# Nanobody design against a Haloquadratum walsbyi DUF1616 protein

The site on this DUF1616 domain-containing protein from Haloquadratum walsbyi poses a mixed chemical problem. Its strands and loops place hydrophobic side chains beside charges and exposed backbone, so a binder must cover the former without burying the latter unpaired. All structures and substitution effects described here are computed, not measured.

Target sequence: MLLAAIMSTGYLAMNPGLTTAAHSEFFIDPAEPQTNTTTTASYPDRLQPNATTNVTLGIGNHEHQSFSYRITVVWNETTTQSHQLRLADNETRLYPVQLEAPSEPARYRVQFQLYKQNETNPALQTRLFIRVNETATTPR

Starting nanobody: EVQLVESGGGQVETGGSLRLSCQASGSTSDINQMAWFRQRPGKEREFVATINTDYDSTTYGSSVKGRFTISRDNAKSTVYLQMNSLKPEDTAVYYCYALSDNGFSWGQGTQVTVSS

Predicted starting complex, target first:
Amino acid sequence: MLLAAIMSTGYLAMNPGLTTAAHSEFFIDPAEPQTNTTTTASYPDRLQPNATTNVTLGIGNHEHQSFSYRITVVWNETTTQSHQLRLADNETRLYPVQLEAPSEPARYRVQFQLYKQNETNPALQTRLFIRVNETATTPR
Amino acid sequence: EVQLVESGGGQVETGGSLRLSCQASGSTSDINQMAWFRQRPGKEREFVATINTDYDSTTYGSSVKGRFTISRDNAKSTVYLQMNSLKPEDTAVYYCYALSDNGFSWGQGTQVTVSS
Repeated sequence: MLLAAIMSTGYLAMNPGLTTAAHSEFFIDPAEPQTNTTTTASYPDRLQPNATTNVTLGIGNHEHQSFSYRITVVWNETTTQSHQLRLADNETRLYPVQLEAPSEPARYRVQFQLYKQNETNPALQTRLFIRVNETATTPR
Repeated sequence: EVQLVESGGGQVETGGSLRLSCQASGSTSDINQMAWFRQRPGKEREFVATINTDYDSTTYGSSVKGRFTISRDNAKSTVYLQMNSLKPEDTAVYYCYALSDNGFSWGQGTQVTVSS
């Protein structure tokens, strides 16, 4: 009893994350734009109509158990994708999502929403803004 | 546009501590995420820590969890990385990153060197 208490205290001092409140984490990971360039990454803030790009999302599970997540991709108010994931406790996963720009030119808010288990409201969300250009070119 | 300036790097002995700062300027009210990345010699840039500024939700890379803490001030224009129990393998250039409604921004980096 006494030795176990001493070891538990020392263990927590060495590993303070074991006592943290249950939570989940959600973020956009910066992308590398090319394989033959250095390390600078930036998602484009402009796309041509119907063009594709990839966005990598980071998800962290600190719920003290294996956990299921659903990720939705929402352009303005329209949900275009739904993804399901299962993560082990203390796992952080980088999850690539392909975005396809709509055909209509506009500035879109692209919202990523993370749902825990069977919850009906998102627990976390993050966003990008992307301008879909008109078909006539406007180079910068 | 968001501009980022890192500071607080330097040399420290194994087991020591440093606090990095990243000050954002420009269109800072639209920032929704700030983060720290690092590039160790001969390695690709790796994730260190991030904070979602809407929720103050934080995430850490496995190699720094429990030793590093990301935080920000109430004005949401400065983010910090408190680095404790530093090891030689923490030697790297540390980069600040911000995601805003107008895109991504990176700082130029600050060198951290941990000597044995």

Numbering is sequential along each chain rather than by antibody convention, and residues belong to the binder unless marked as the target's. At the start, CDR1 reaches target I28 and R127, CDR2 lies along target E25, F27 and Q125, CDR3 spans target Y43, R107 and F129, and framework aromatics meet target F27 and P30.

1. Y97→F in CDR3 is predicted to be tolerated, and the starting design remains the running best. Either ring rests against target P30, which suggests that the tyrosine hydroxyl adds little.

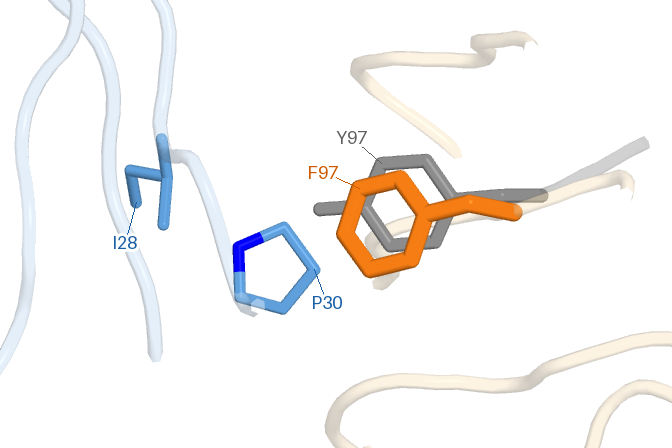
Y97→F beside target I28 and P30, with the old side chain gray, the new one orange and target residues blue. Dashes in these pictures mark polar contacts in a single prediction; the text follows the consensus of the predictions, so the two can differ.

2. S57→R in CDR2 with F104→Y in CDR3 ranks lower. S57 only grazes target S24, E25 and L124, while F104 sits against target I28, S42 and Y43. The variant cannot be placed reliably, so it is unclear whether the bulky cation or the added hydroxyl is responsible.

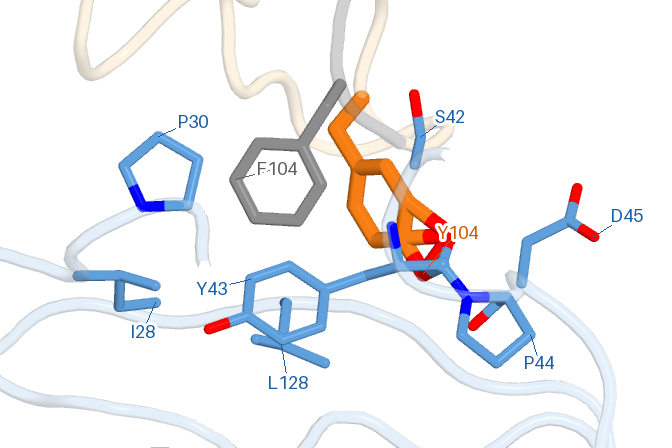
F104→Y among target I28, S42 and Y43.

3. N32→G in CDR1 with Y55→A and S57→D in CDR2 is computed to be strongly unfavorable. The round removes side chains that hydrogen-bond to target T126 and Q125, strips a ring from target L124, and puts an acid near target E25. Any of these could hurt, but no dependable pose emerges.

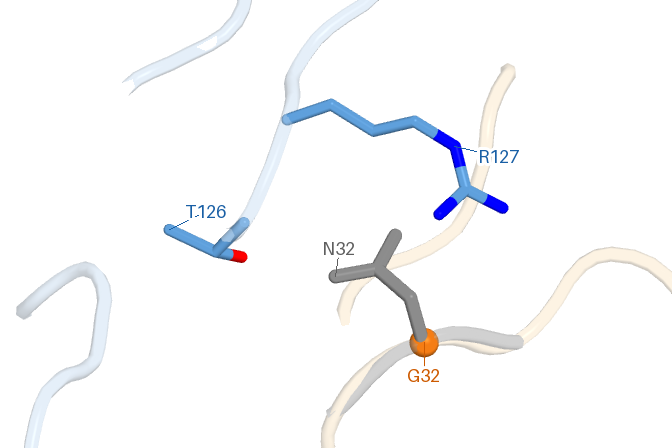
N32→G near target T126 and R127, with the variant laid onto the earlier design's pose.

4. T59→S in CDR2 with F104→W leaves the ranking about level and is not kept. Serine retains target F27 but loses threonine's hydrogen bond and packing with target E25. Tryptophan keeps target Y43 and exchanges target I28 and S42 for target P30. A new hydrogen bond from N52 to the backbone of target F26 may offset the losses.

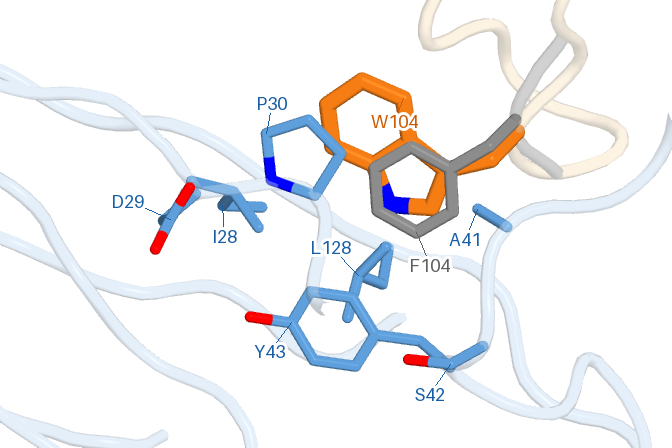
F104→W among target I28, P30, S42 and Y43.

5. D54→P in CDR2 with F104→W is predicted to be damaging, and its pose is uncertain. Proline cannot make aspartate's salt bridge to target R127, and it constrains the loop. Since tryptophan is tolerated in the round 4 pairing, proline is the likelier cause.

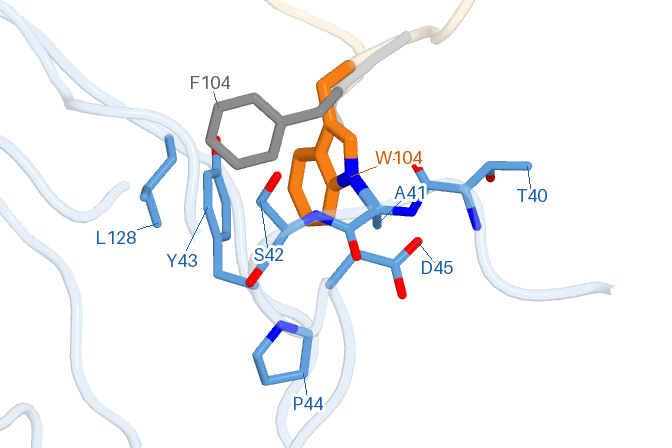
F104→W near target A41, S42 and Y43.

6. With Y55→L and F104→Y, the modelled interaction gets weaker. Leucine lacks the ring and hydroxyl of Y55, which contacts target L124 and hydrogen-bonds to target Q125. Tyrosine at 104 again accompanies a decline, but without a reliable pose or a separate test, either substitution could be at fault.

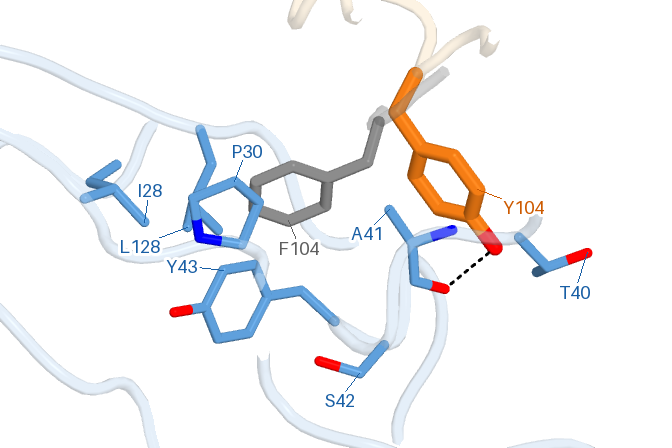
F104→Y beside target I28, P30 and Y43.

7. S57→E and T59→K in CDR2 with D101→Q in CDR3 rank far lower. Glutamine removes the charge that pairs with target R127. Lysine replaces a compact hydrogen-bond partner of target E25, and glutamate may repel that same acid. The variant's placement is too uncertain to separate these explanations.

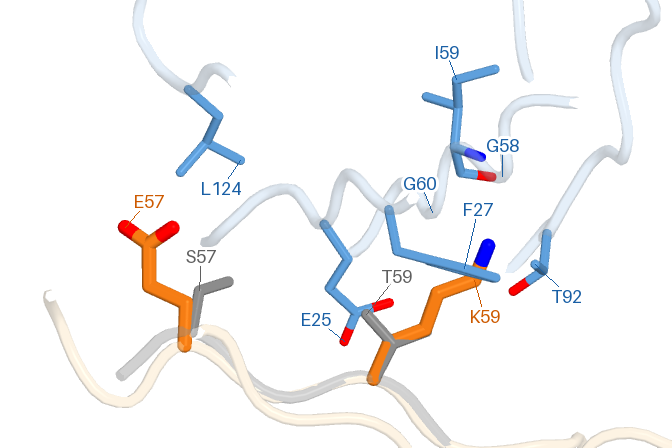
T59→K and S57→E near target E25, F27 and L124, with the variant laid onto the earlier design's pose.

8. D54→E with S57→I is computed to be favorable and becomes the running best. Isoleucine settles against target E25 and L124, which serine only brushes. Glutamate gives up the salt bridge to target R127 and merely skims target Q125, and some packing is lost elsewhere. The added hydrophobic contact plausibly outweighs these losses, though it is not tested alone.

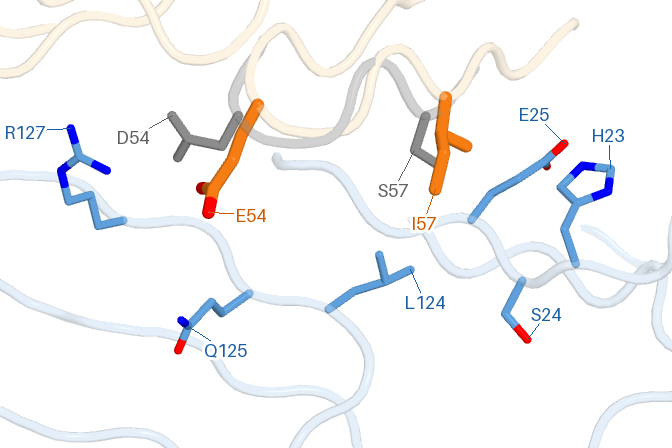
S57→I and D54→E beside target E25, L124, Q125 and R127.

9. T50→V in CDR2 makes the modelled interaction stronger and is carried forward. Both residues contact target F27, but valine swaps a hydroxyl for a methyl in nearly the same shape, probably a better match for an aromatic ring. Y55 also gains packing and a backbone hydrogen bond at target Q125.

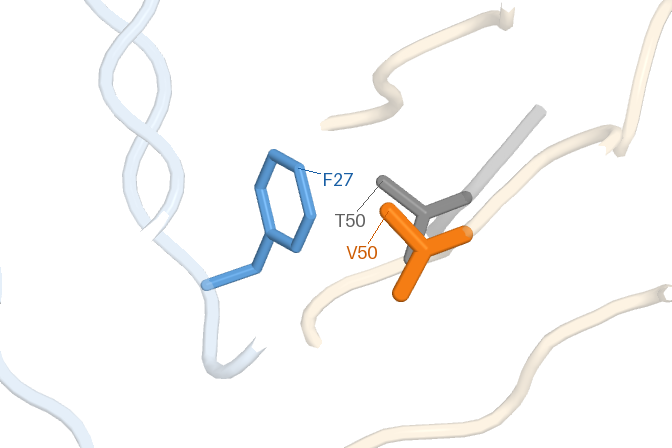
T50→V beside target F27.

10. N32→S with Q33→N in CDR1 is predicted to be severely damaging. N32 hydrogen-bonds to target T126, while Q33 lies against target F27 and I28 and hydrogen-bonds to the latter's backbone. Both replacements are polar but shorter, so lost reach is a plausible cause, although there is no trustworthy pose to confirm it.

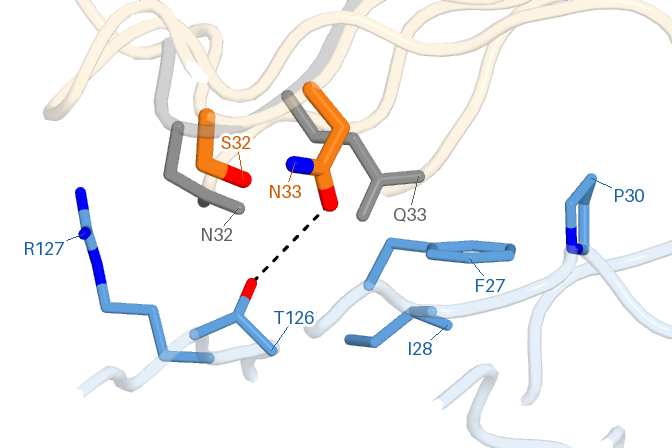
Q33→N and N32→S near target F27, I28, T126 and R127.

11. T58→A in CDR2 with Y97→H ranks higher and becomes the running best. Position 58 stays at the fringe of target E25, and the smaller histidine only brushes target P30 and Y43, where tyrosine rests on the proline. The benefit may be indirect, since N52 gains a hydrogen bond to the backbone of target F26, and N102 gains another to target R107.

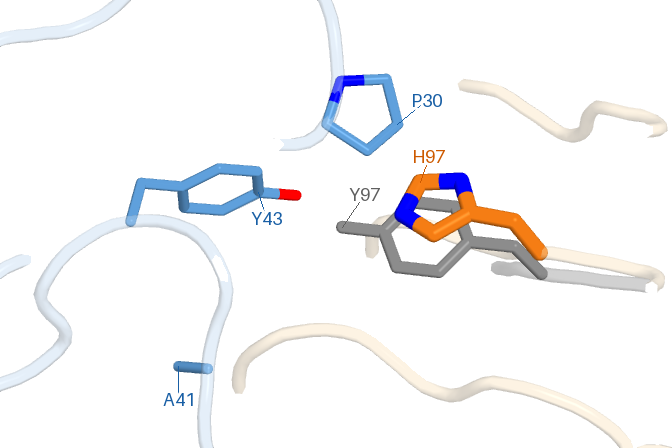
Y97→H among target P30, A41 and Y43.

12. Y55→H is computed to be about neutral and is not adopted. Histidine keeps the contact with target L124 and the hydrogen bond to the backbone of target Q125, while packing against that glutamine passes to E54. A smaller polar ring thus appears sufficient.

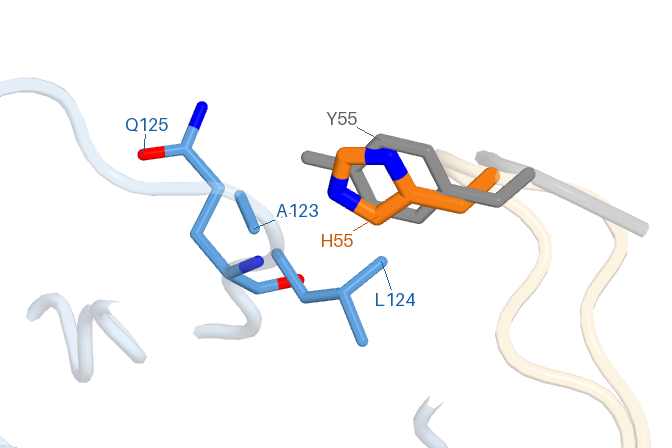
Y55→H beside target A123, L124 and Q125.

13. M34→V in CDR1 with T53→L and Y55→H in CDR2 is predicted to be advantageous, and all are kept. Neither 34 nor 53 steadily contacts the target before or after, yet E54 gains a salt bridge to target R127 and A35 meets target P30. As histidine alone is neutral and makes the same contacts here, the other substitutions may help by adjusting how the loops sit.

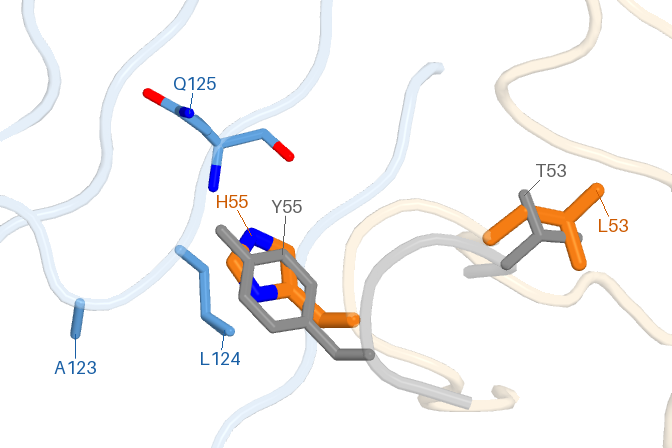
Y55→H and T53→L with target A123, L124 and Q125.

14. A58→G in CDR2 with L99→I in CDR3 is predicted to be tolerated, leaving the running best unchanged. Glycine remains peripheral, and isoleucine adds target I28 to the contact with target Y43. This may be cancelled by lost hydrogen bonds from Q33 to target Y43 and from N102 to target R107.

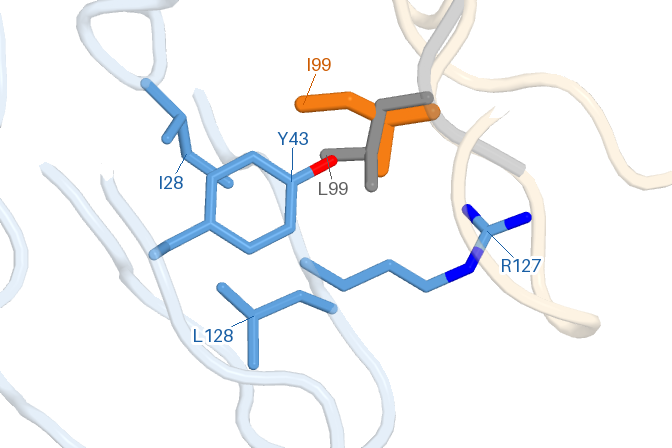
L99→I among target I28, Y43 and L128.

15. With E54→N, H55→Y and A58→Y in CDR2, the modelled interaction gets much weaker. Neutral asparagine loses the salt bridge to target R127 and the packing against target Q125, and N32 also lets go of that arginine. Y55 preserves histidine's contacts and Y58 hardly reaches target E25. The lost charge is a suspect, although round 8 improves despite losing this bridge, so context seems to matter.

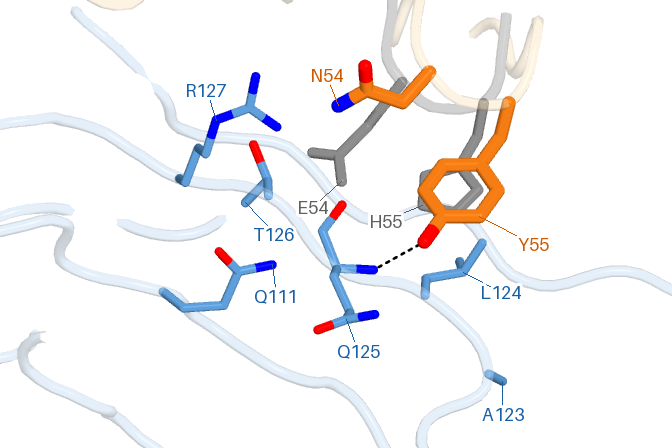
H55→Y and E54→N near target L124, Q125 and R127.

16. H55→Y with H97→Y ranks lower. Position 55 keeps its contacts, but 97 shifts from target A41 and Y43, where histidine now sits, to target P30. A35 loses that proline, and hydrogen bonds from Q33 to target Y43 and from N32 to the backbone of target R127 disappear. The larger ring at 97 may be unsettling its neighbours.

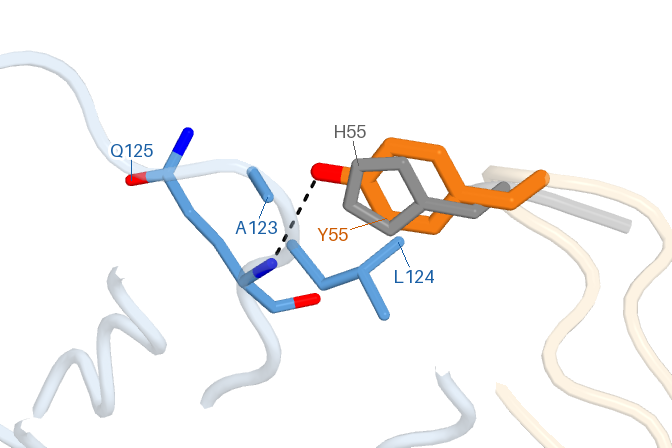
H55→Y beside target A123, L124 and Q125.

17. H97→Y with D101→G in CDR3 is computed to be strongly unfavorable. Tyrosine again moves to target P30. Glycine forfeits aspartate's salt bridge to target R127, its backbone hydrogen bond to target R107 and its packing against target F129, and the E54 salt bridge goes too. The steeper fall than in round 16 points toward D101, without isolating it.

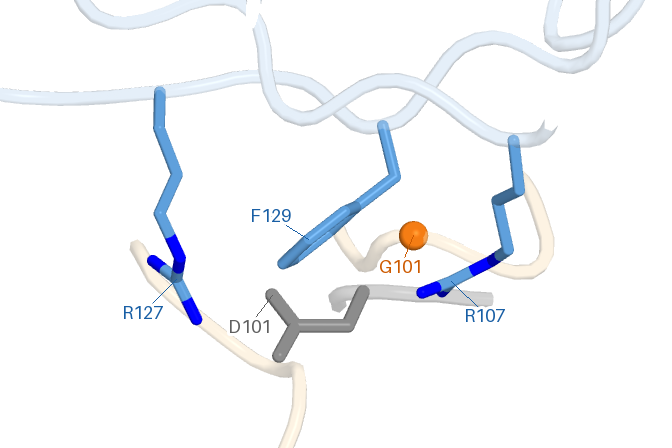
D101→G among target R107, R127 and F129.

18. F104→L ranks about the same, and the running best stands. Leucine holds target Y43 while trading target S42 for target T40, which suggests that hydrophobic bulk serves here without an aromatic ring.

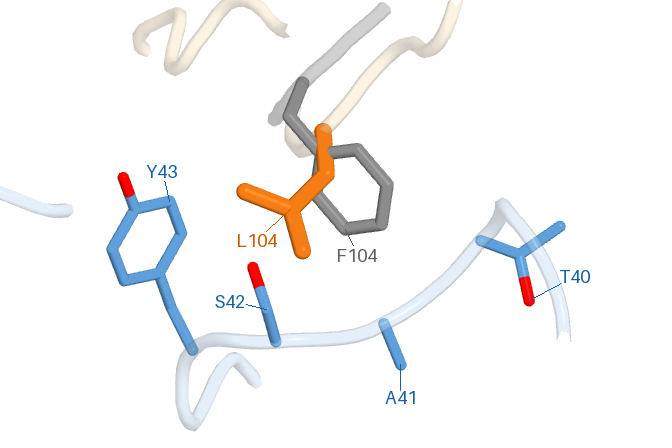
F104→L beside target T40, S42 and Y43.

The best design overall comes from round 13 and ranks far higher than the start, with a confidently predicted interface. It carries M34→V, T50→V, T53→L, D54→E, Y55→H, S57→I, T58→A and Y97→H.

Final sequence: EVQLVESGGGQVETGGSLRLSCQASGSTSDINQVAWFRQRPGKEREFVAVINLEHDIATYGSSVKGRFTISRDNAKSTVYLQMNSLKPEDTAVYYCHALSDNGFSWGQGTQVTVSS

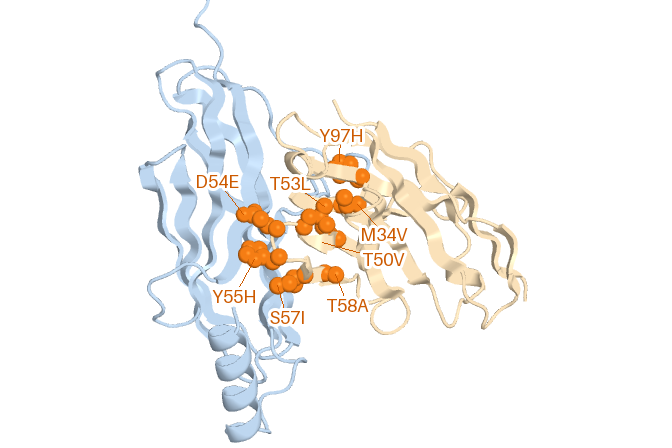
The whole final complex, with the target pale blue, the binder pale orange and side chains that differ from the start as orange spheres.

The predictions favor a binder that covers the hydrophobic strand surface with branched aliphatic residues: valine at 50 against target F27 and, less directly supported, isoleucine at 57 against target E25 and L124. They also favor acids at 54 and 101 around target R127, along with polar groups that reach the target's backbone from N32, Q33, N52 and a histidine or tyrosine at 55. Near target P30, A41 and Y43, the preferred arrangement keeps the framework aromatics, a compact histidine at 97 and hydrophobic residues at 99 and 104, where the exact shape seems flexible.

The predictions disfavor combinations that shorten 32 and 33, neutralize 54 or 101, take the polar ring from 55, put a charge at 57 or place tyrosine at 104. These cautions all come from grouped substitutions, so the cost of each alone remains an inference.